Biochemist: Which surface of the target does this nanobody cover? The target is a VapC family toxin from a type II toxin-antitoxin system of Synechococcales.

Target sequence: MVIDSSALLAILKVEPEALPFVDCLRQPVAKRISTATLLETRIVVERQLGEAGQGELDLLLSRADITPMALEELHVHWALAGWRRYGKGRHPAGLNLGDCFSYGLAKALNAPLLFKGGDFAATDVAPALPT

Starting nanobody: EVQLVESGGGLVQPGGSLRLSCAASGYDVSTNAVGWYRQAPGKGREFVAAIRGEDGIAYADSVKGRFTISRDNSKNTVYLQMNSLRAEDTAVYYCAALEKGVALLLYWGQGTQVTVSS

Folding the sequences together gives this model.
Amino acid sequence: MVIDSSALLAILKVEPEALPFVDCLRQPVAKRISTATLLETRIVVERQLGEAGQGELDLLLSRADITPMALEELHVHWALAGWRRYGKGRHPAGLNLGDCFSYGLAKALNAPLLFKGGDFAATDVAPALPT
Amino acid sequence: EVQLVESGGGLVQPGGSLRLSCAASGYDVSTNAVGWYRQAPGKGREFVAAIRGEDGIAYADSVKGRFTISRDNSKNTVYLQMNSLRAEDTAVYYCAALEKGVALLLYWGQGTQVTVSS
């Protein structure tokens, strides 16, 4: 499965959605995050939770066995396709730049995406957690 | 040591009501996320509802409008009020808790059986 920043932030901020997300991450399946999504996540974590939040993120990534995948041209191709079809100002899903990296990796791997909120639900990406 | 003890399960007719309780010890329900899951025979574990502090309540779509999650901080207890029960609500109901500041540290209760049959 591919992991969006929104799911990681929900866990780190202990939002109500954190419980089903943690349960989903405990499954013995391959878990991937784009290095572009990881950068976005680290920036948001530091802005909202401070430097201590970086340690919690590292622990979460390690315990869940989430593997960073280097952003490459195939992922960029699918990310652009996601923006063209579902991008902010183009479609009700309204994917922003960060969303497009998660979308692109999920399409490139033909894998479900773990996310919070309605944006990706309005796209053709399979959800990792039924809504 | 964290302990979660569910109670309030039982046999009920369709359209009836039950209130489940999750009494927590060694864990502060006022500042942490606490929720309910259920598992029907032959199915996987399914999210039902969760509550965290003042920030929010989440429900599964299948229970919205029928189930209400609440908390009593003085008793360190979380409740699930289940109204308009249906046969498909038959399951073992588990309380679950996520400890703040320690990612993926998920605690489970023993479960309480809810059976909806005419």
């Amino acid at each position: 499965m591919v992991i969006d920043s929104s799911a990681l932030l929900a866990i780190l901020k202990v939002e109500p959605e954190a419980l089903p997300f943690v349960d989903c991450l405990r499954q013995p399946v391959a878990k991937r995050i784009s290095t572009a999504t990881l950068l976005e996540t680290r920036i948001v974590v530091e802005r909202q939770l401070g430097e201590a939040g970086q340690g919690e993120l590292d622990l979460l990534l390690s315990r869940a066995d989430i593997t960073p995948m280097a952003l490459e041209e195939l992922h960029v191709h699918w990310a652009l396709a996601g923006w063209r079809r579902y991008g902010k100002g183009r479609h009700p899903a309204g994917l922003n730049l960060g969303d497009c990296f998660s979308y692109g990796l999920a399409k490139a791997l033909n894998a479900p995406l773990l996310f919070k909120g309605g944006d990706f639900a309005a796209t053709d990406v399979a959800p990792a957690l039924p809504t | 040591e964290v302990q979660l003890v569910e109670s309030g399960g039982g046999l009920v007719q369709p359209g009836g009501s039950l209130r489940l309780s999750c009494a927590a010890s060694g864990y502060d329900v006022s500042t942490n996320a606490v929720g309910w899951y259920r598992q029907a025979p032959g199915k996987g574990r399914e999210f039902v509802a969760a509550i965290r502090g003042e920030d929010g309540i989440a429900y599964a779509d299948s229970v919205k409008g029928r189930f209400t999650i609440s908390r009593d901080n003085s008793k360190n207890t979380v409740y699930l009020q289940m109204n308009s029960l249906r046969a498909e609500d038959t399951a073992v109901y588990y309380c679950a808790a996520l400890e703040k500041g320690v990612a993926l540290l998920l605690y489970w209760g023993q479960g309480t059986q809810v059976t909806v049959s005419s």

Structural biologist: It covers a mostly helical patch, from target K13 to R26, plus L60, R63 and A64 on another helix. Nonpolar residues such as V14, P16, L19, P20 and V22 lie among charged ones. Numbering is sequential along each chain, with no antibody scheme. Every structure and binding effect here is a computed prediction, not a laboratory measurement.

Biochemist: The first trial is A50V, in the binder's CDR2. What happens?

Structural biologist: Predicted binding is weaker. A50 rests against target P16, whereas the valine variant cannot be placed reliably on the target. A branched side chain may be too bulky here, so alanine stays.

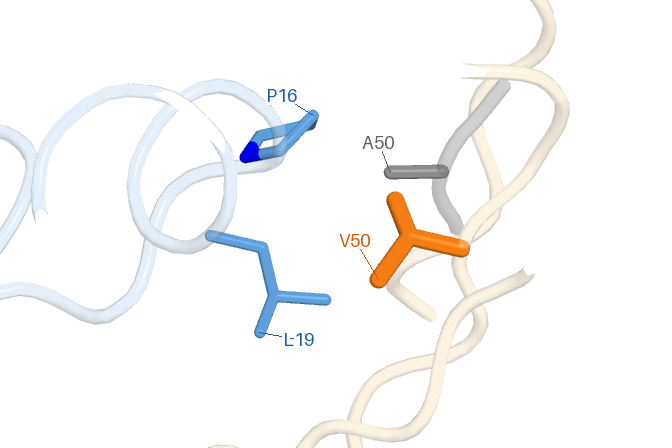
A50V beside target P16 and L19, with the old side chain gray, the new one orange and target residues blue. The close-ups each come from a single predicted structure, whose polar contacts are dashed; the description keeps to bonds found in a majority of the models.

Biochemist: What about L104I with L106A, both in CDR3?

Structural biologist: Computed binding goes down. Binder L104 lies against target V22, L25, L60, R63 and A64, and its backbone hydrogen-bonds to R26, while binder L106 covers target V22 and R26. The variant has no dependable binding arrangement. Reshaping one leucine and trimming the other plausibly spoils nonpolar packing, but their effects cannot be separated.

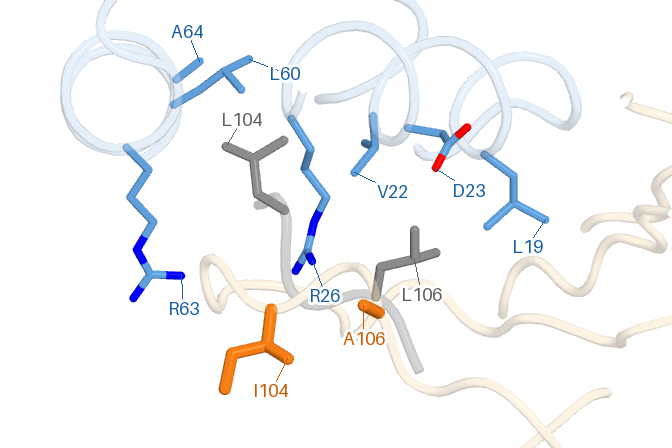
L104I and L106A laid onto the earlier pose, near target V22, R26, L60 and R63.

Biochemist: And L104I paired with A58G in CDR2?

Structural biologist: That pair scores below the starting design. Binder A58 only grazes target P16, and the variant's position is uncertain. L104I is common to both pairs, which casts suspicion on isoleucine's branching near the backbone without isolating it.

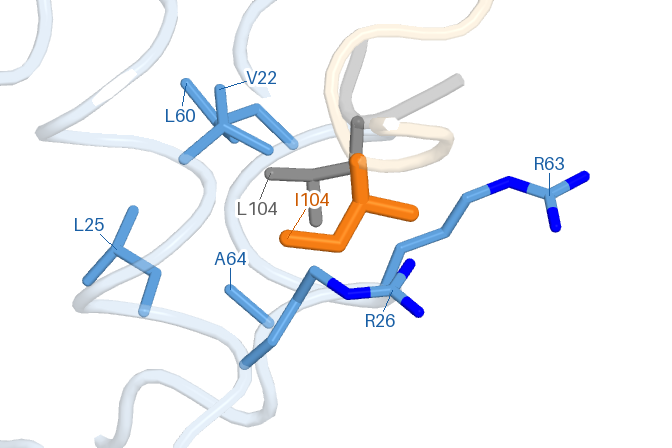
L104I among target V22, L25, R26, L60, R63 and A64.

Biochemist: How does A50D fare?

Structural biologist: It is predicted to weaken binding. No trustworthy complex emerges, but aspartate would put a charge where alanine meets the ring of target P16. Together with valine, it suggests that this site prefers something small and nonpolar.

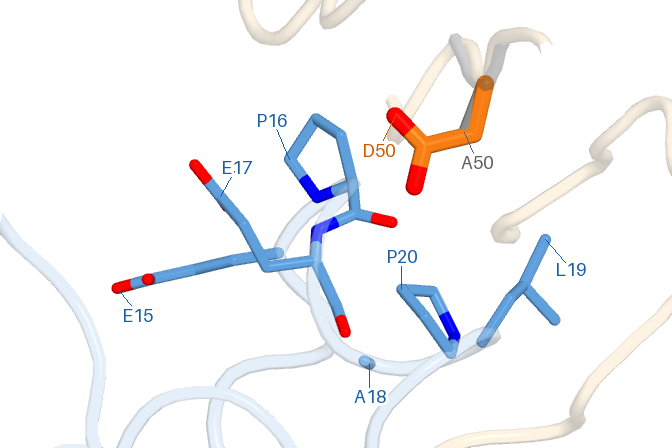
A50D laid onto the earlier pose, beside target residues E15 through P20.

Biochemist: What does L104E do?

Structural biologist: The predicted effect is negative. Target R26 and R63 might look like partners for glutamate, but the leucine it replaces also touches target V22, L25 and L60. Burying a charge there is probably costly, though there is no reliable structure to confirm it.

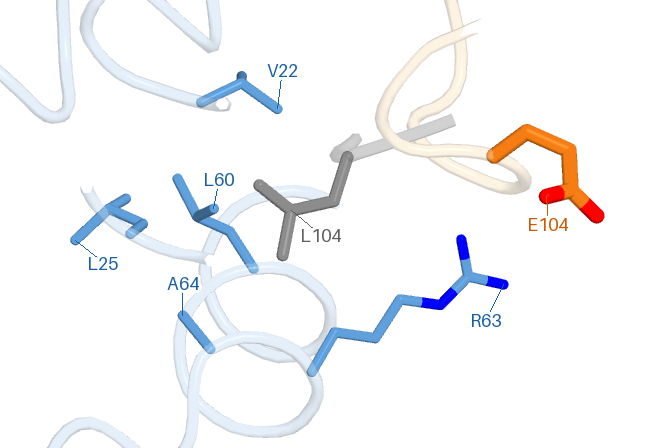
L104E laid onto the earlier pose, among target V22, L25, L60, R63 and A64.

Biochemist: And V102D, also in CDR3?

Structural biologist: Computed binding goes down. The valine only brushes target R63, and the variant finds no clear placement, so contacts explain little. Repulsion from nearby target E56 is one possibility.

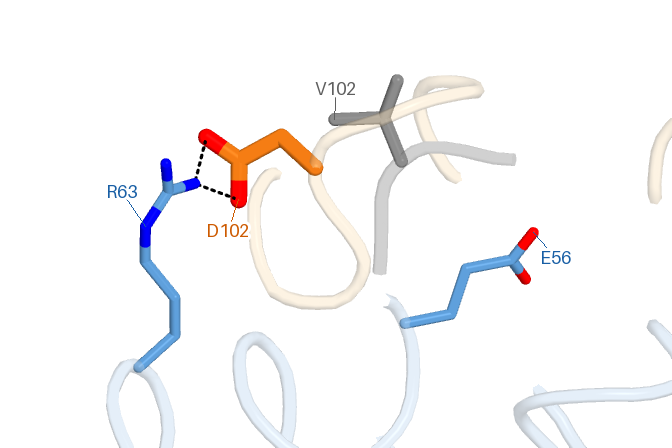
V102D with target E56 and R63.

Biochemist: What comes of L104A?

Structural biologist: Predicted binding is weaker, and the binder's position becomes uncertain. A methyl group cannot span the space between target V22 and L60 as leucine does, so lost packing is the likely cause.

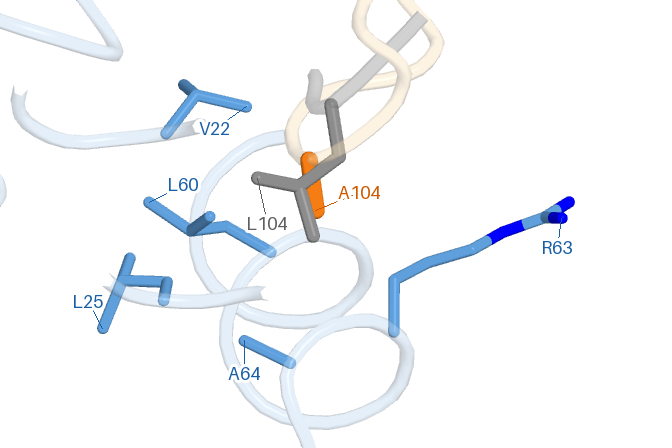
L104A with target V22, L25, L60, R63 and A64.

Biochemist: How about G35D, in CDR1?

Structural biologist: It scores below the starting design. The glycine lies just within reach of target L19, and the variant gives no convincing complex. Aspartate probably adds unwelcome bulk and charge beside that leucine.

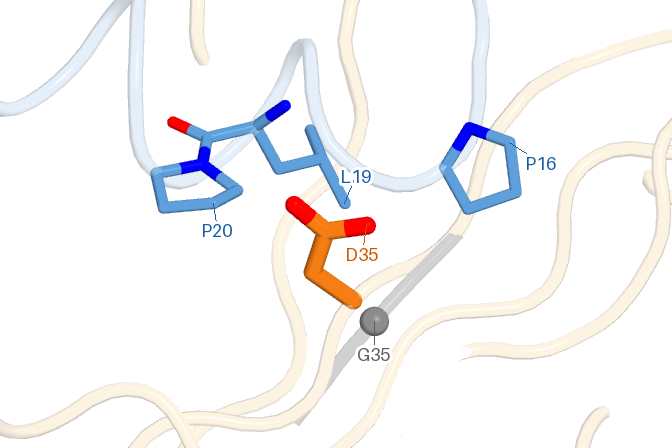
G35D laid onto the earlier pose, near target P16, L19 and P20.

Biochemist: And A33H, in the same loop?

Structural biologist: This edit is predicted to weaken binding. Alanine sits against target L19, while histidine's contacts cannot be assigned with confidence. Its rigid, polar ring may suit that nonpolar surface poorly. The starting design remains the best design so far.

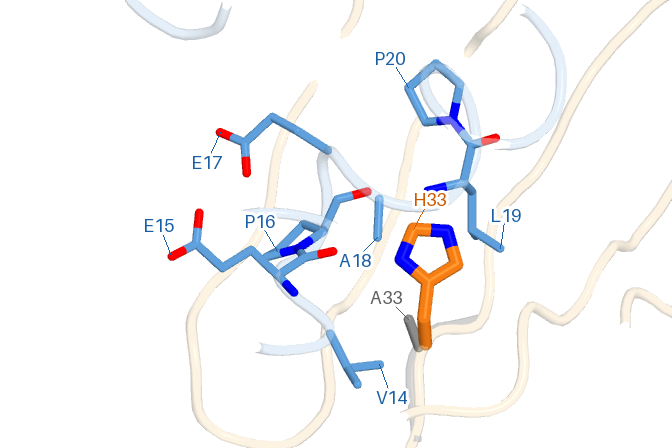
A33H laid onto the earlier pose, beside target residues V14 through P20.

Biochemist: What happens with G101R, in CDR3?

Structural biologist: Predicted binding is stronger, making this the best design so far. The glycine skims target E56, yet the arginine holds no consistent contact. Elsewhere, binder A58 gains target E17, while binder R52 loses its hydrogen bond to the K13 backbone, and binder L98 and A103 lose packing with target L19 and L60, respectively. These contacts do not explain the gain, though attraction to the acidic E56 may contribute.

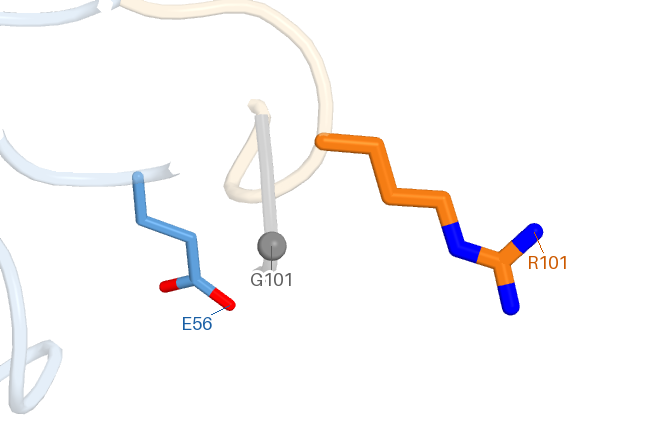
G101R with target E56.

Biochemist: With R101 carried forward, what do A58L and A103G do?

Structural biologist: Computed binding goes up, and both edits are kept. Binder A58 touches target E17, and leucine extends that contact to P16. At binder position 103, packing against target R63 fades to light contact with V22 and R63. Binder Y37, in the framework, also gains a hydrogen bond to target D23, and binder V102 meets target E56. Leucine's reach, a more flexible CDR3, or both could be responsible.

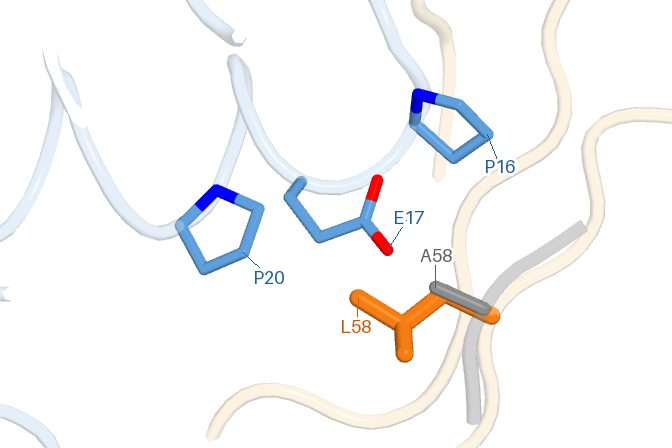
A58L beside target P16, E17 and P20.

Biochemist: What about G56A in CDR2, together with L104K?

Structural biologist: Predicted binding is far weaker than for the best design so far. Alanine firms up a marginal contact with target P16, but lysine gives up leucine's packing and the backbone hydrogen bond to target R26, merely grazing R63. Binder Y37 trades its bond to target D23 for one to the L19 backbone, and both it and binder A50 stop packing against L19. I suspect the charge in a nonpolar site, although this trial does not isolate it.

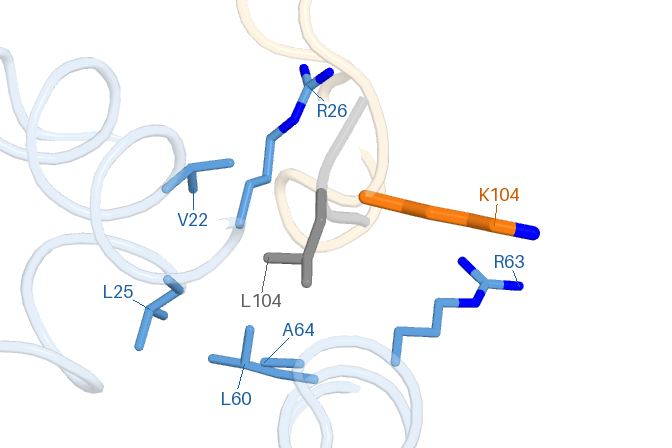
L104K with target V22, L25, R26, L60, R63 and A64.

Biochemist: And L58W with L104P?

Structural biologist: The predicted effect is strongly negative. Tryptophan keeps the contacts with target P16 and E17. Proline touches target V22, L60 and R63 but loses L25, A64 and the bond to R26. Binder K100 gains a salt bridge to target E56 and a hydrogen bond to the L12 backbone, while binder Y37 loses its bond to D23, and binder A50 and A96 leave target L19. Proline's constrained backbone may distort CDR3, though tryptophan could share the blame.

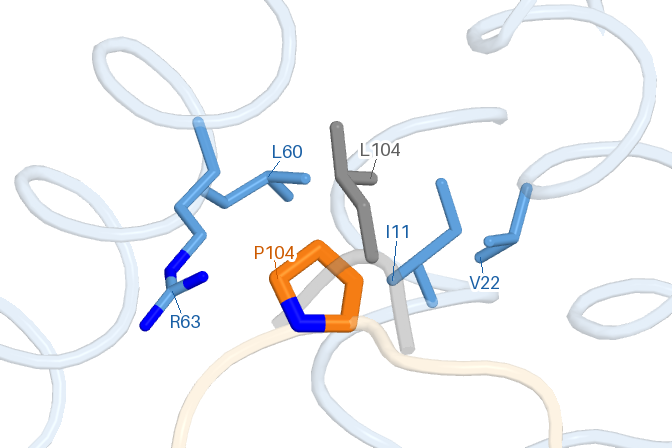
L104P with target I11, V22, L60 and R63, the old binder laid onto the new pose.

Biochemist: What does D28T do, in CDR1?

Structural biologist: It is predicted to strengthen binding, and it joins the best design so far. Neither aspartate nor threonine has a lasting contact with the target. The edit removes a negative charge, but the contacts offer no explanation.

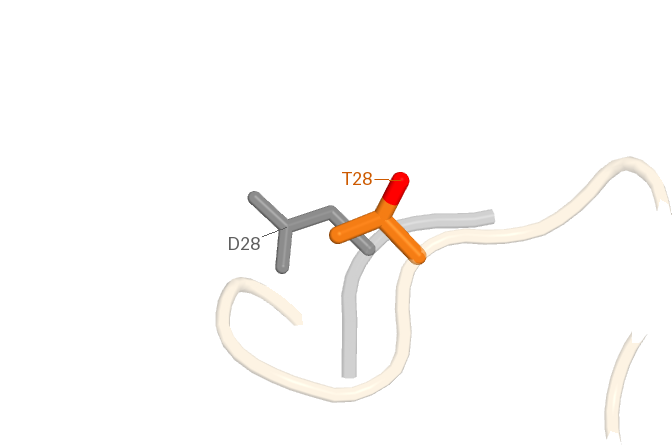
D28T, with no target residue close enough to be drawn.

Biochemist: How does L104A fare on this background?

Structural biologist: It scores below the best design so far. Alanine retains target V22 but loses L25, R63, A64 and the bond to R26. Binder K100 picks up target L12, binder Y37 switches its hydrogen bond from target D23 to the L19 backbone, and packing around L19 thins. Leucine thus seems both to fill its own site and to help seat the rest of the interface.

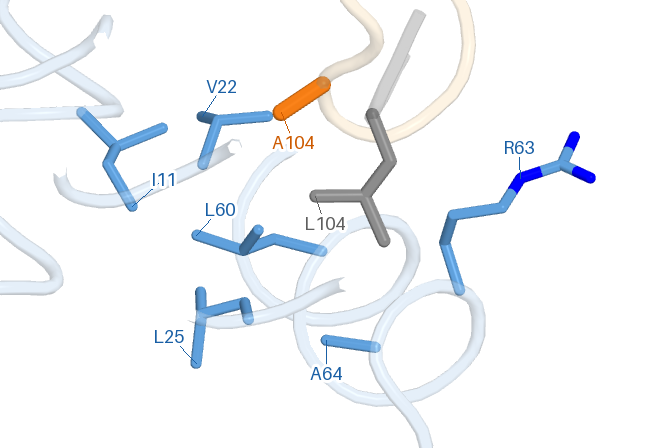
L104A with target I11, V22, L25, L60, R63 and A64.

Biochemist: What about G56D with L58G?

Structural biologist: Computed binding goes down sharply, with no well-defined complex. Glycine removes the side chain covering target P16 and E17, while aspartate replaces a glycine close to P16, which is flanked by the acidic E15 and E17. Lost packing and charge repulsion are both plausible.

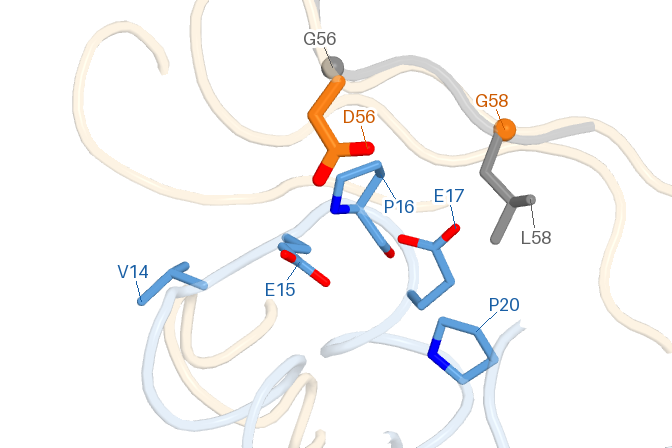
L58G and G56D laid onto the earlier pose, near target E15, P16 and E17.

Biochemist: And K100R, in CDR3?

Structural biologist: Predicted binding is much weaker. The charge is unchanged, and neither side chain engages the target steadily here. The losses fall on neighbours: binder R101 leaves target V14, which it touches in the best design so far, and binder V102 leaves target E56 and L60. The larger guanidinium group may shift the loop, and lysine stays.

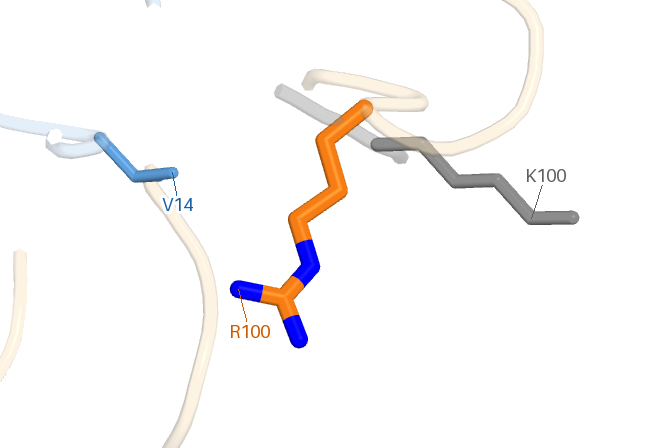
K100R with target V14.

Biochemist: What comes of A33L in CDR1 with L105T in CDR3?

Structural biologist: The predicted effect is positive, and both edits are kept. By now binder A33 only brushes target V14, E15 and L19, whereas leucine settles against V14, P16, A18 and L19. Binder A50 and R52 give up their packing with P16. Binder position 105 just skims target R26 with either residue. Leucine filling a nonpolar patch is the more visible explanation, but the trial cannot assign the credit.

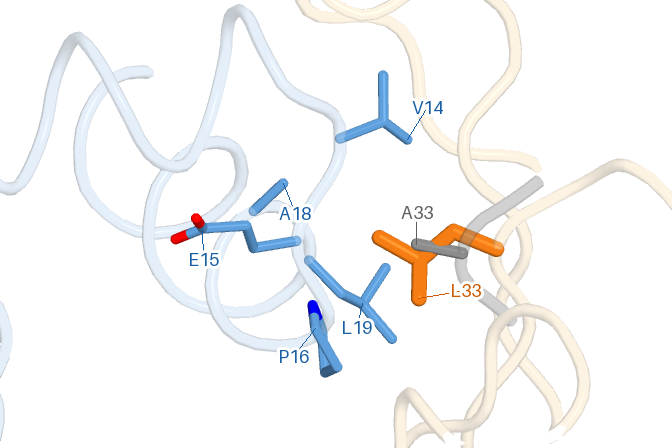
A33L with target V14, E15, P16, A18 and L19.

Biochemist: Which design is best overall?

Structural biologist: The one carrying D28T, A33L, A58L, G101R, A103G and L105T, whose predicted binding is far stronger than the starting design's. Its interface is modelled with confidence. Here binder R101 lies against target I11, L12 and V14, hydrogen-bonds to the L12 backbone and forms a salt bridge with E56.

Final nanobody: EVQLVESGGGLVQPGGSLRLSCAASGYTVSTNLVGWYRQAPGKGREFVAAIRGEDGILYADSVKGRFTISRDNSKNTVYLQMNSLRAEDTAVYYCAALEKRVGLTLYWGQGTQVTVSS

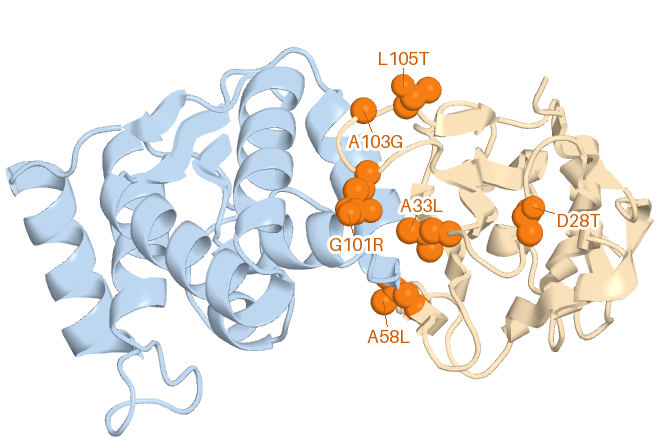
The whole final complex, with the target pale blue, the binder pale orange and side chains that differ from the start as orange spheres.

Biochemist: So what does this target want from a binder?

Structural biologist: The predictions favor aliphatic side chains over its nonpolar patch. The clearest case is binder L104, against target V22, L25, R63 and A64, with binder L98 and L106 also covering V22. Leucines at binder 33 and 58 cover the region around target P16, though each arrives with a second edit. The binder's aromatic Y37 and F47 meet target L19, D23 and P20, and its R52 bonds to the V14 backbone, but no trial varies them. Arginine is favored at binder 101, near target E56, alongside lysine at 100 and valine at 102.

The predictions also favor keeping binder 35 and 50 small and uncharged. They argue against shortening or charging L104, against aspartate at 35, 50 or 102, against histidine at 33, and against arginine at 100.